Engineer: The binder covers a surface of short strands, loops and neighboring helices on a recombinase zinc beta ribbon domain-containing protein from Methylobacteriaceae.

The target sequence is: MSAGGKGDAVARVKGDREPVICGVCRRRANTGFGWAGKQGRPVLWLCDSPDCGRVARSVYEMPTIELDEYERRARDAAGERAGAFLDAIGKTDLATLTPEEWATFLQQVVVGFEDELRRMLLARTAPF

The starting minibinder, 64 residues long, is: QKDKNFIFVFRDGLIYVSSDGNIFIKSDDSSAVSLVLEFLKSVNVKEKTFEEVHELWIEFRRSQ

Co-folded model of the target and the binder:
Amino acid sequence: MSAGGKGDAVARVKGDREPVICGVCRRRANTGFGWAGKQGRPVLWLCDSPDCGRVARSVYEMPTIELDEYERRARDAAGERAGAFLDAIGKTDLATLTPEEWATFLQQVVVGFEDELRRMLLARTAPF
Amino acid sequence: QKDKNFIFVFRDGLIYVSSDGNIFIKSDDSSAVSLVLEFLKSVNVKEKTFEEVHELWIEFRRSQ
């Protein structure tokens, strides 16, 4: 918070600061930039990845059923990445993970989901 | 394409920029408005795609 200072509380602009999520990869979206398409429709917030900006319109216009399927595929791919991490460290019992290994395992799930979702949506909309 | 309006959206307010370069402000965050207007002076949004404006905005934000 750069604190342009005391003016941050000048007006309750939507009140408390709410986290927003990138509509493409689902990372936190701190850019202040989004695709609104047509007036009166929800904003598709964007993170700072140019890849997410490239597909913003396509994702905005995508049928919910199709987007739901991409989400499920990304979740499953993230699970495979997390499983591969366990394989690499030779462990099958989560109770034996060190705190650092546990954090890494969770990171594979979370970051894996975000990365795979972005990748699949980009591949779906590639001009080739 | 008709629906390629460029729209800047701040978390607590909205600044809409049409593809024709018209600016509509629905925000009372004067520092956010000033930042966006400064950016728009440096970028001709009418000649850029949405993703180009997005990328330039990111670079602009990082330089601030």

How do they meet?

Analyst: All structures and binding effects here are computed, and none of these binders has been made or assayed. The binder's first strand lies along target G32 to A36. Its second helix covers target F33 and L46 and forms a salt bridge with target D48.

Engineer: The first round changes F to W at position 8, in the first strand. What happens?

Analyst: Predicted affinity is essentially unchanged, so F8 stays. Either ring rests against target F33. The binder shifts and adds contacts with target G34 and A36, without a net benefit.

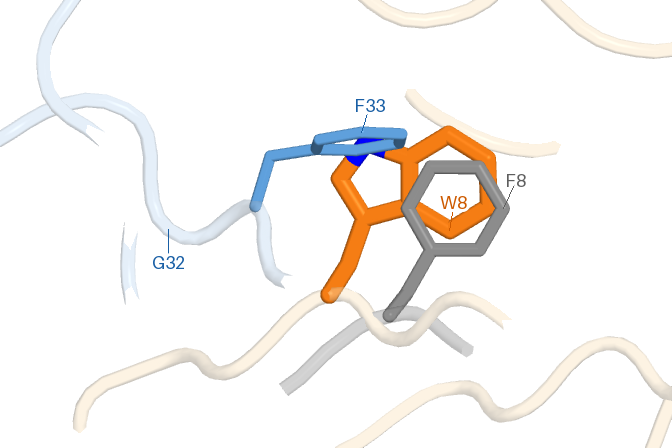
F to W at position 8, with the old side chain in gray, the new one in orange, and target G32 and F33 in blue. In every panel, a dashed line is a polar contact in that particular model; the text follows the consensus of the predictions, so the two can differ.

Engineer: What about R to F at position 11, in a loop?

Analyst: That is a predicted gain, and it is carried forward. The arginine only grazes target K14 and R17, whereas the phenylalanine lies against target V13 and makes a backbone hydrogen bond with target G32, which binder V9 gives up. A nonpolar group may suit this spot better than a positive charge near other positive charges. The binder also moves, pairing its D3 with target R57, so the benefit may not all be local.

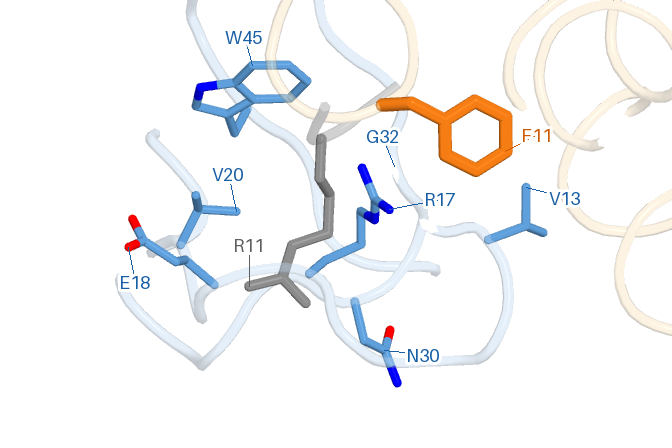
R to F at position 11, with target V13, R17 and G32 among the residues shown.

Engineer: And F to E at that same position?

Analyst: Predicted affinity falls sharply. Glutamate forms salt bridges with target R12 and R17, but loses the V13 contact and the G32 backbone bond as the binder repositions. Charge pairs must compete with water, and these apparently cannot replace what is lost.

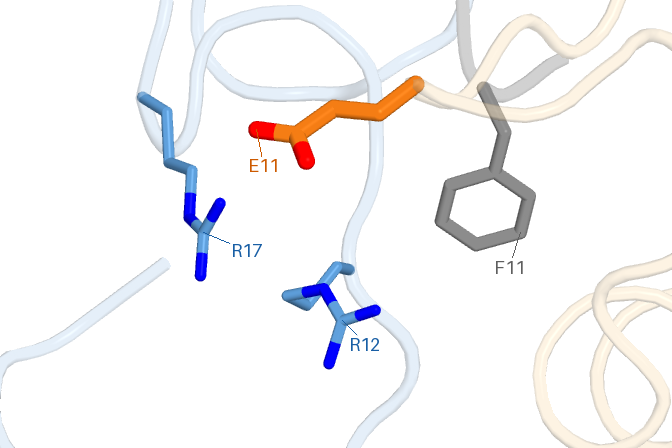
F to E at position 11, with target R12 and R17.

Engineer: This round combines F to Y at position 10, E to D at position 51 and H to F at position 54. How does it fare?

Analyst: The set is computed to be strongly unfavorable. In the first strand, residue 10 moves from target F33 to G32. In the second helix, residue 51 settles against target R54, while residue 54 adds contact with target T31 but loses its hydrogen bond to the target C47 backbone. This round alone cannot apportion the blame.

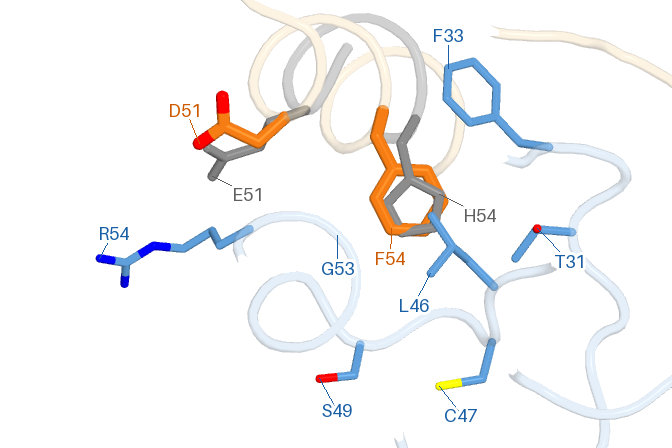
H to F at position 54 and E to D at position 51, with target T31, F33, C47 and R54.

Engineer: What does H to F at position 54 do alone?

Analyst: It is predicted to weaken binding, so histidine stays. Both rings touch target F33, L46 and G53, but phenylalanine has no polar atom to bond with the C47 backbone. That probably contributes, although binder N5 and Y16 lose contacts too.

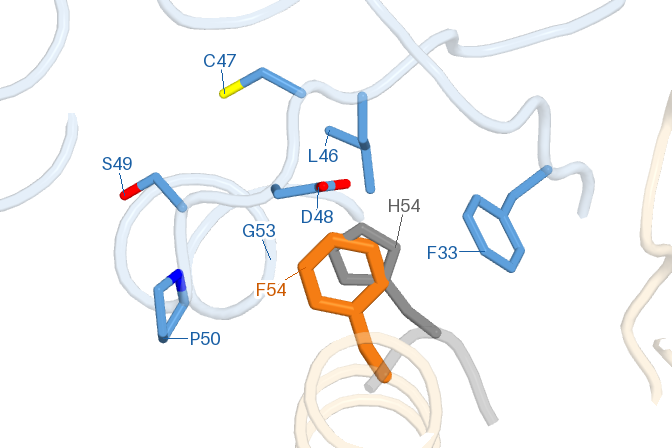
H to F at position 54, with target F33, L46, C47 and G53.

Engineer: How about F to I at position 8?

Analyst: Predicted affinity rises, making this the best design so far. Isoleucine touches target F33 as phenylalanine does, while the binder shifts and its Y16 loses contact with target G40 and R41. The contacts do not explain the gain. Beta-branched side chains favor strands, which might give isoleucine an edge over both aromatic residues.

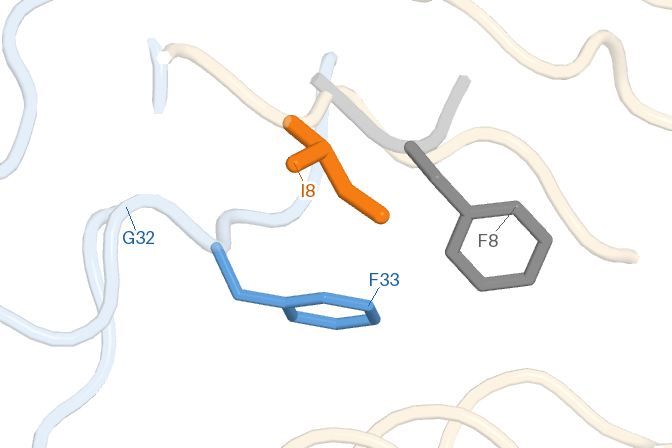
F to I at position 8, beside target G32 and F33.

Engineer: In the same strand, what comes of N to W at position 5?

Analyst: A predicted loss. Both residues lie against target W35, but the backbone hydrogen bond to target A36 disappears with tryptophan. Its bulk may push this end of the strand out of alignment.

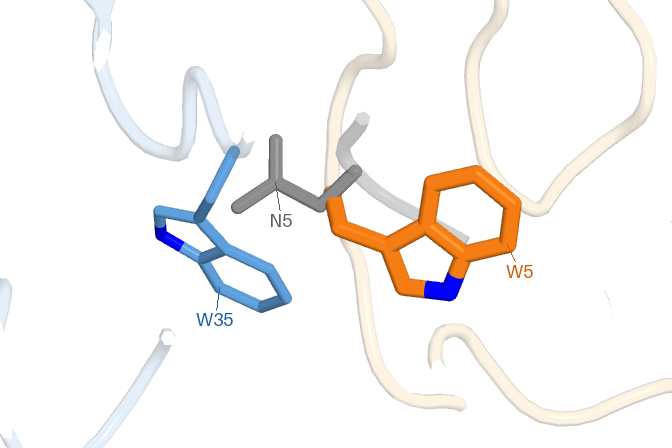
N to W at position 5, with target W35.

Engineer: And F to Y at position 50, in the second helix?

Analyst: The mutation is computed to be unfavorable. Either ring sits among target F33, G34, W35, L46 and A56, and tyrosine adds hydrogen bonds to the G34 and W35 backbone. Those may not repay the cost of taking a hydroxyl out of water and shifting the binder to fit it.

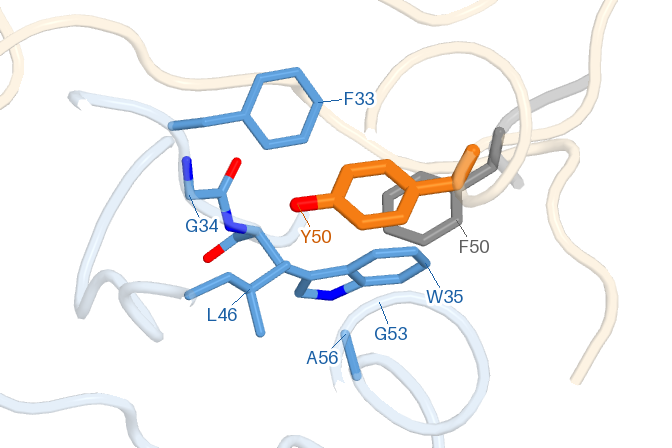
F to Y at position 50, among target F33, G34, W35, L46 and A56.

Engineer: What follows from S to Y at position 19, in a loop?

Analyst: Predicted affinity falls steeply. Neither residue keeps a consistent contact with the target, so direct contacts offer no explanation. The binder does move, and one possibility is that its loop accommodates a large ring poorly.

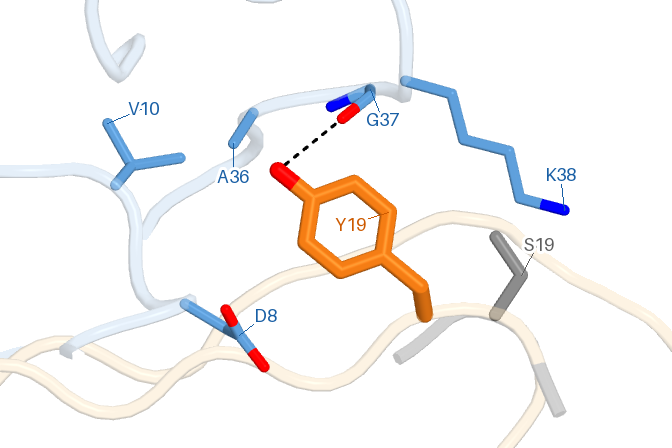
S to Y at position 19, with target D8, V10, A36, G37 and K38.

Engineer: What about Y to V at position 16, in the second strand?

Analyst: It brings a large predicted loss. Tyrosine reaches target A36, while the shorter valine has no lasting contact. Binder I8 also trades target F33 for A36, suggesting that the tyrosine helps keep the first strand in place.

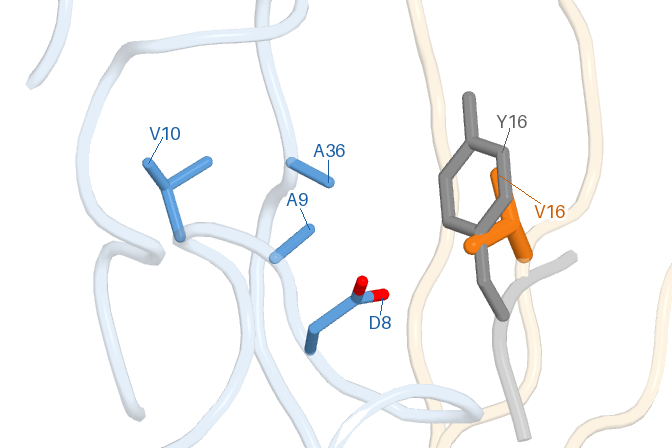
Y to V at position 16, with target D8, A9, V10 and A36.

Engineer: This round has S to E at position 31, W to Y at position 57 and R to A at position 61. What is the result?

Analyst: Together they are predicted to strengthen binding, and all three join the best design so far. Binder E31, in the first helix, brushes target K6, where serine has no regular partner. In the second helix, residues 57 and 61 both lose their hydrogen bonds to the target T31 backbone. Binder Y57 keeps target F33 and adds V13, while binder A61 just skims target V10. Binder F10 and V36 also come against V13. Better coverage of that nonpolar residue may be the benefit, but no single mutation can be credited.

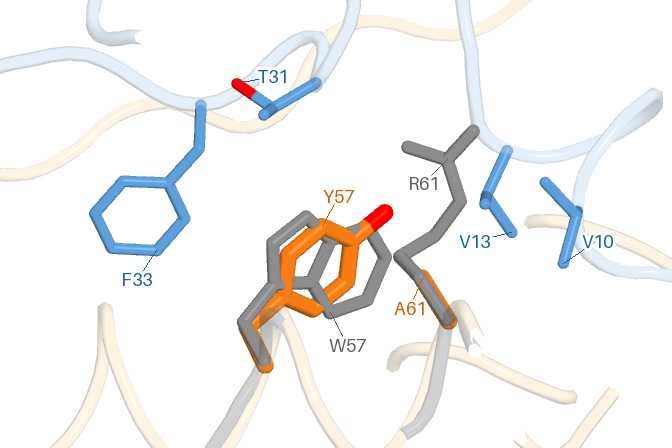
W to Y at position 57 and R to A at position 61, with target V10, V13, T31 and F33.

Engineer: Back in the first strand, what does F to S at position 6 do?

Analyst: It is computed to be highly unfavorable. Phenylalanine rests on target F33, whereas serine lies by target W35. The strand appears to slide: binder I7 switches its backbone bond from target G34 to A36, and binder V9 takes over G34. The ring may help set the strand's register, meaning which residues pair across the interface.

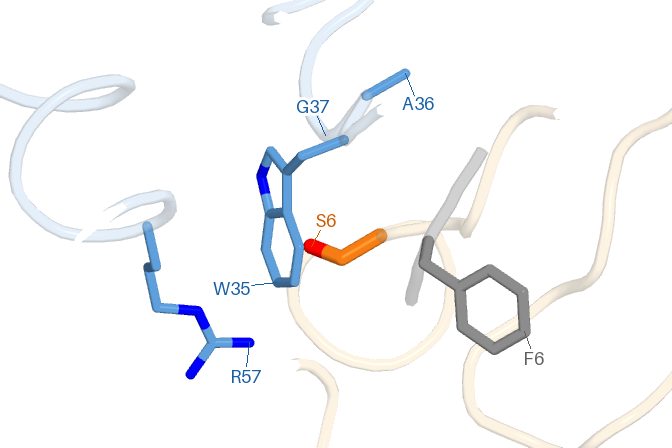
F to S at position 6, with target W35, A36, G37 and R57.

Engineer: And K to L at position 4, in the loop before that strand?

Analyst: Predicted affinity holds about level, and K4 is retained. Either side chain makes only glancing contact with target W35. The salt bridge to target R57 passes from binder D3 to binder E51, with little apparent consequence.

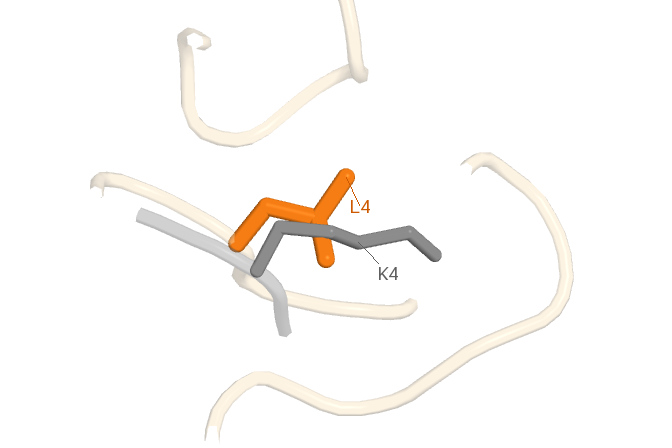
K to L at position 4, with no target residue near enough to be shown.

Engineer: How does the design fare with F to E at position 6, F to R at position 11 and Y to A at position 57?

Analyst: The predicted loss is large. The variant has no reliable placement on the target, so its contacts are unknown. In the best design so far, binder F6 and Y57 touch target F33, Y57 also touches target V13, and the binder F11 backbone bonds to target R12. Removing three rings plausibly strips away too much nonpolar surface, though their effects cannot be separated.

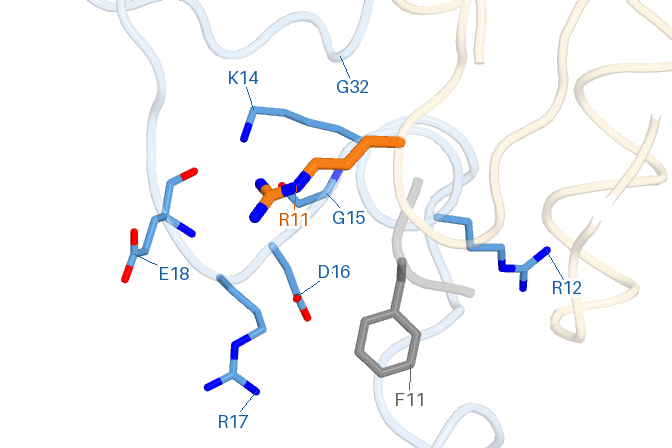
F to R at position 11, overlaid on the earlier design's pose, with target R12, K14, R17 and G32.

Engineer: What about F to V at position 6?

Analyst: It is predicted to weaken binding greatly. Like serine, valine ends up by target W35 instead of F33, with the same slip in backbone pairing. Being nonpolar and suited to a strand seems insufficient here, and the ring's size or shape probably matters.

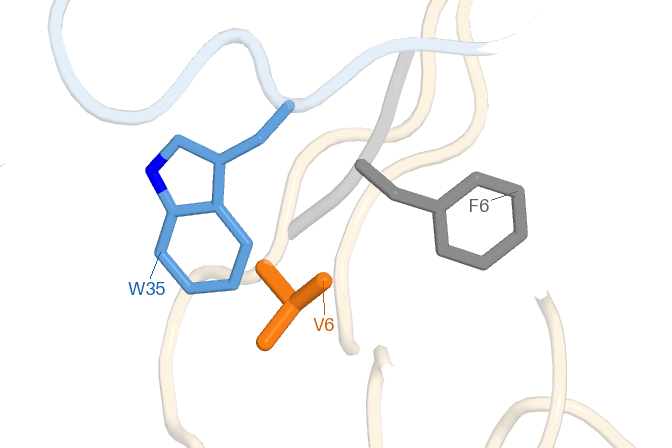
F to V at position 6, beside target W35.

Engineer: And I to F at position 7?

Analyst: Predicted affinity falls a long way. Isoleucine makes a backbone bond with target G34 and fits against G34, V43 and W45. Phenylalanine scarcely reaches target F33 and G34, and binder N5 and V9 lose their backbone bonds too. The ring may be too bulky to let the strands lie together.

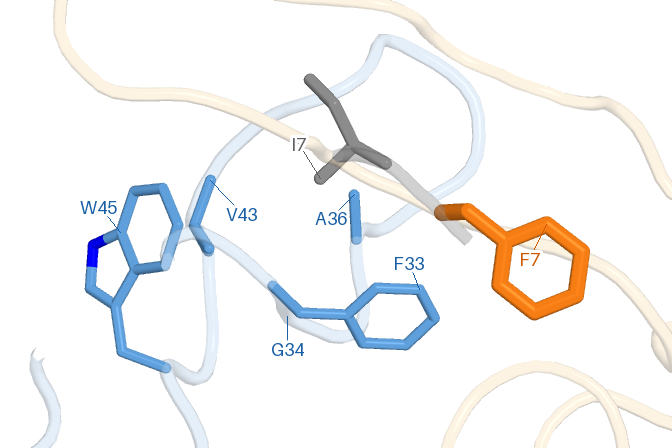
I to F at position 7, with target F33, G34, V43 and W45.

Engineer: In the second helix, what comes of V to T at position 53, E to L at position 55 and Y to S at position 57?

Analyst: The combination is computed to be very unfavorable. The original residues touch target F33 from position 53, P50 from position 55, and V13 and F33 from position 57. The variant's placement is too uncertain to describe new contacts. Thinner nonpolar cover over F33 is a plausible cause, but no mutation is isolated.

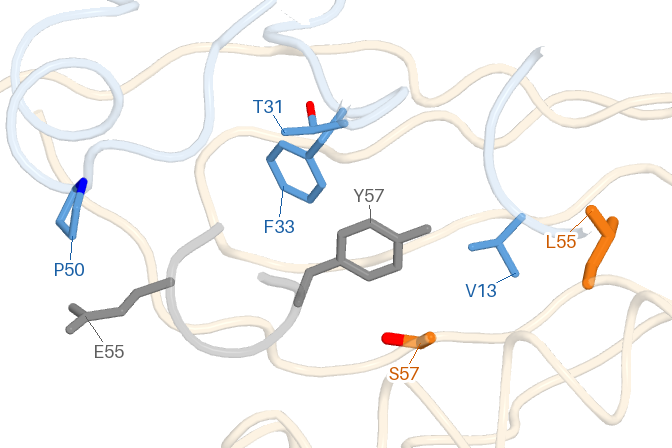
Y to S at position 57 and E to L at position 55, overlaid on the earlier design's pose, with target V13, T31, F33 and P50.

Engineer: Which design is best overall?

Analyst: The one carrying I8, F11, E31, Y57 and A61. Its predicted gain over the start is large, and its interface is modelled with confidence.

Its sequence is: QKDKNFIIVFFDGLIYVSSDGNIFIKSDDSEAVSLVLEFLKSVNVKEKTFEEVHELYIEFARSQ

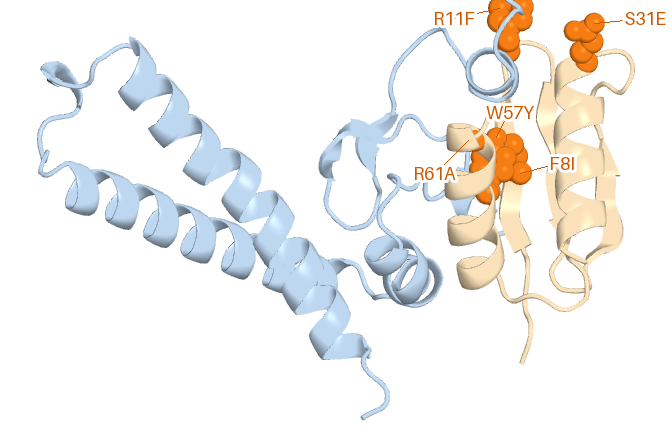
The whole final complex, with the target in pale blue, the binder in pale orange and side chains that differ from the start as orange spheres.

Engineer: What does this target want from a binder?

Analyst: The predictions favor a strand whose backbone pairs binder positions 5, 7 and 9 with target A36, G34 and G32. They prefer phenylalanine at 6 and isoleucine at 8 against target F33, and isoleucine at 7 against target V43 and W45. Nearby, they favor phenylalanine over either charged residue at 11, and a tyrosine at 16 that reaches target A36.

In the second helix, they favor phenylalanine at 50, a histidine at 54 that bonds to the target C47 backbone, and, as part of a combined change, tyrosine at 57 spanning target V13 and F33. They disfavor small residues at 6 or 16 and large rings at 5, 7 or 19. They also argue against a hydroxyl at 50 or a negative charge at 11, even though each adds polar contacts.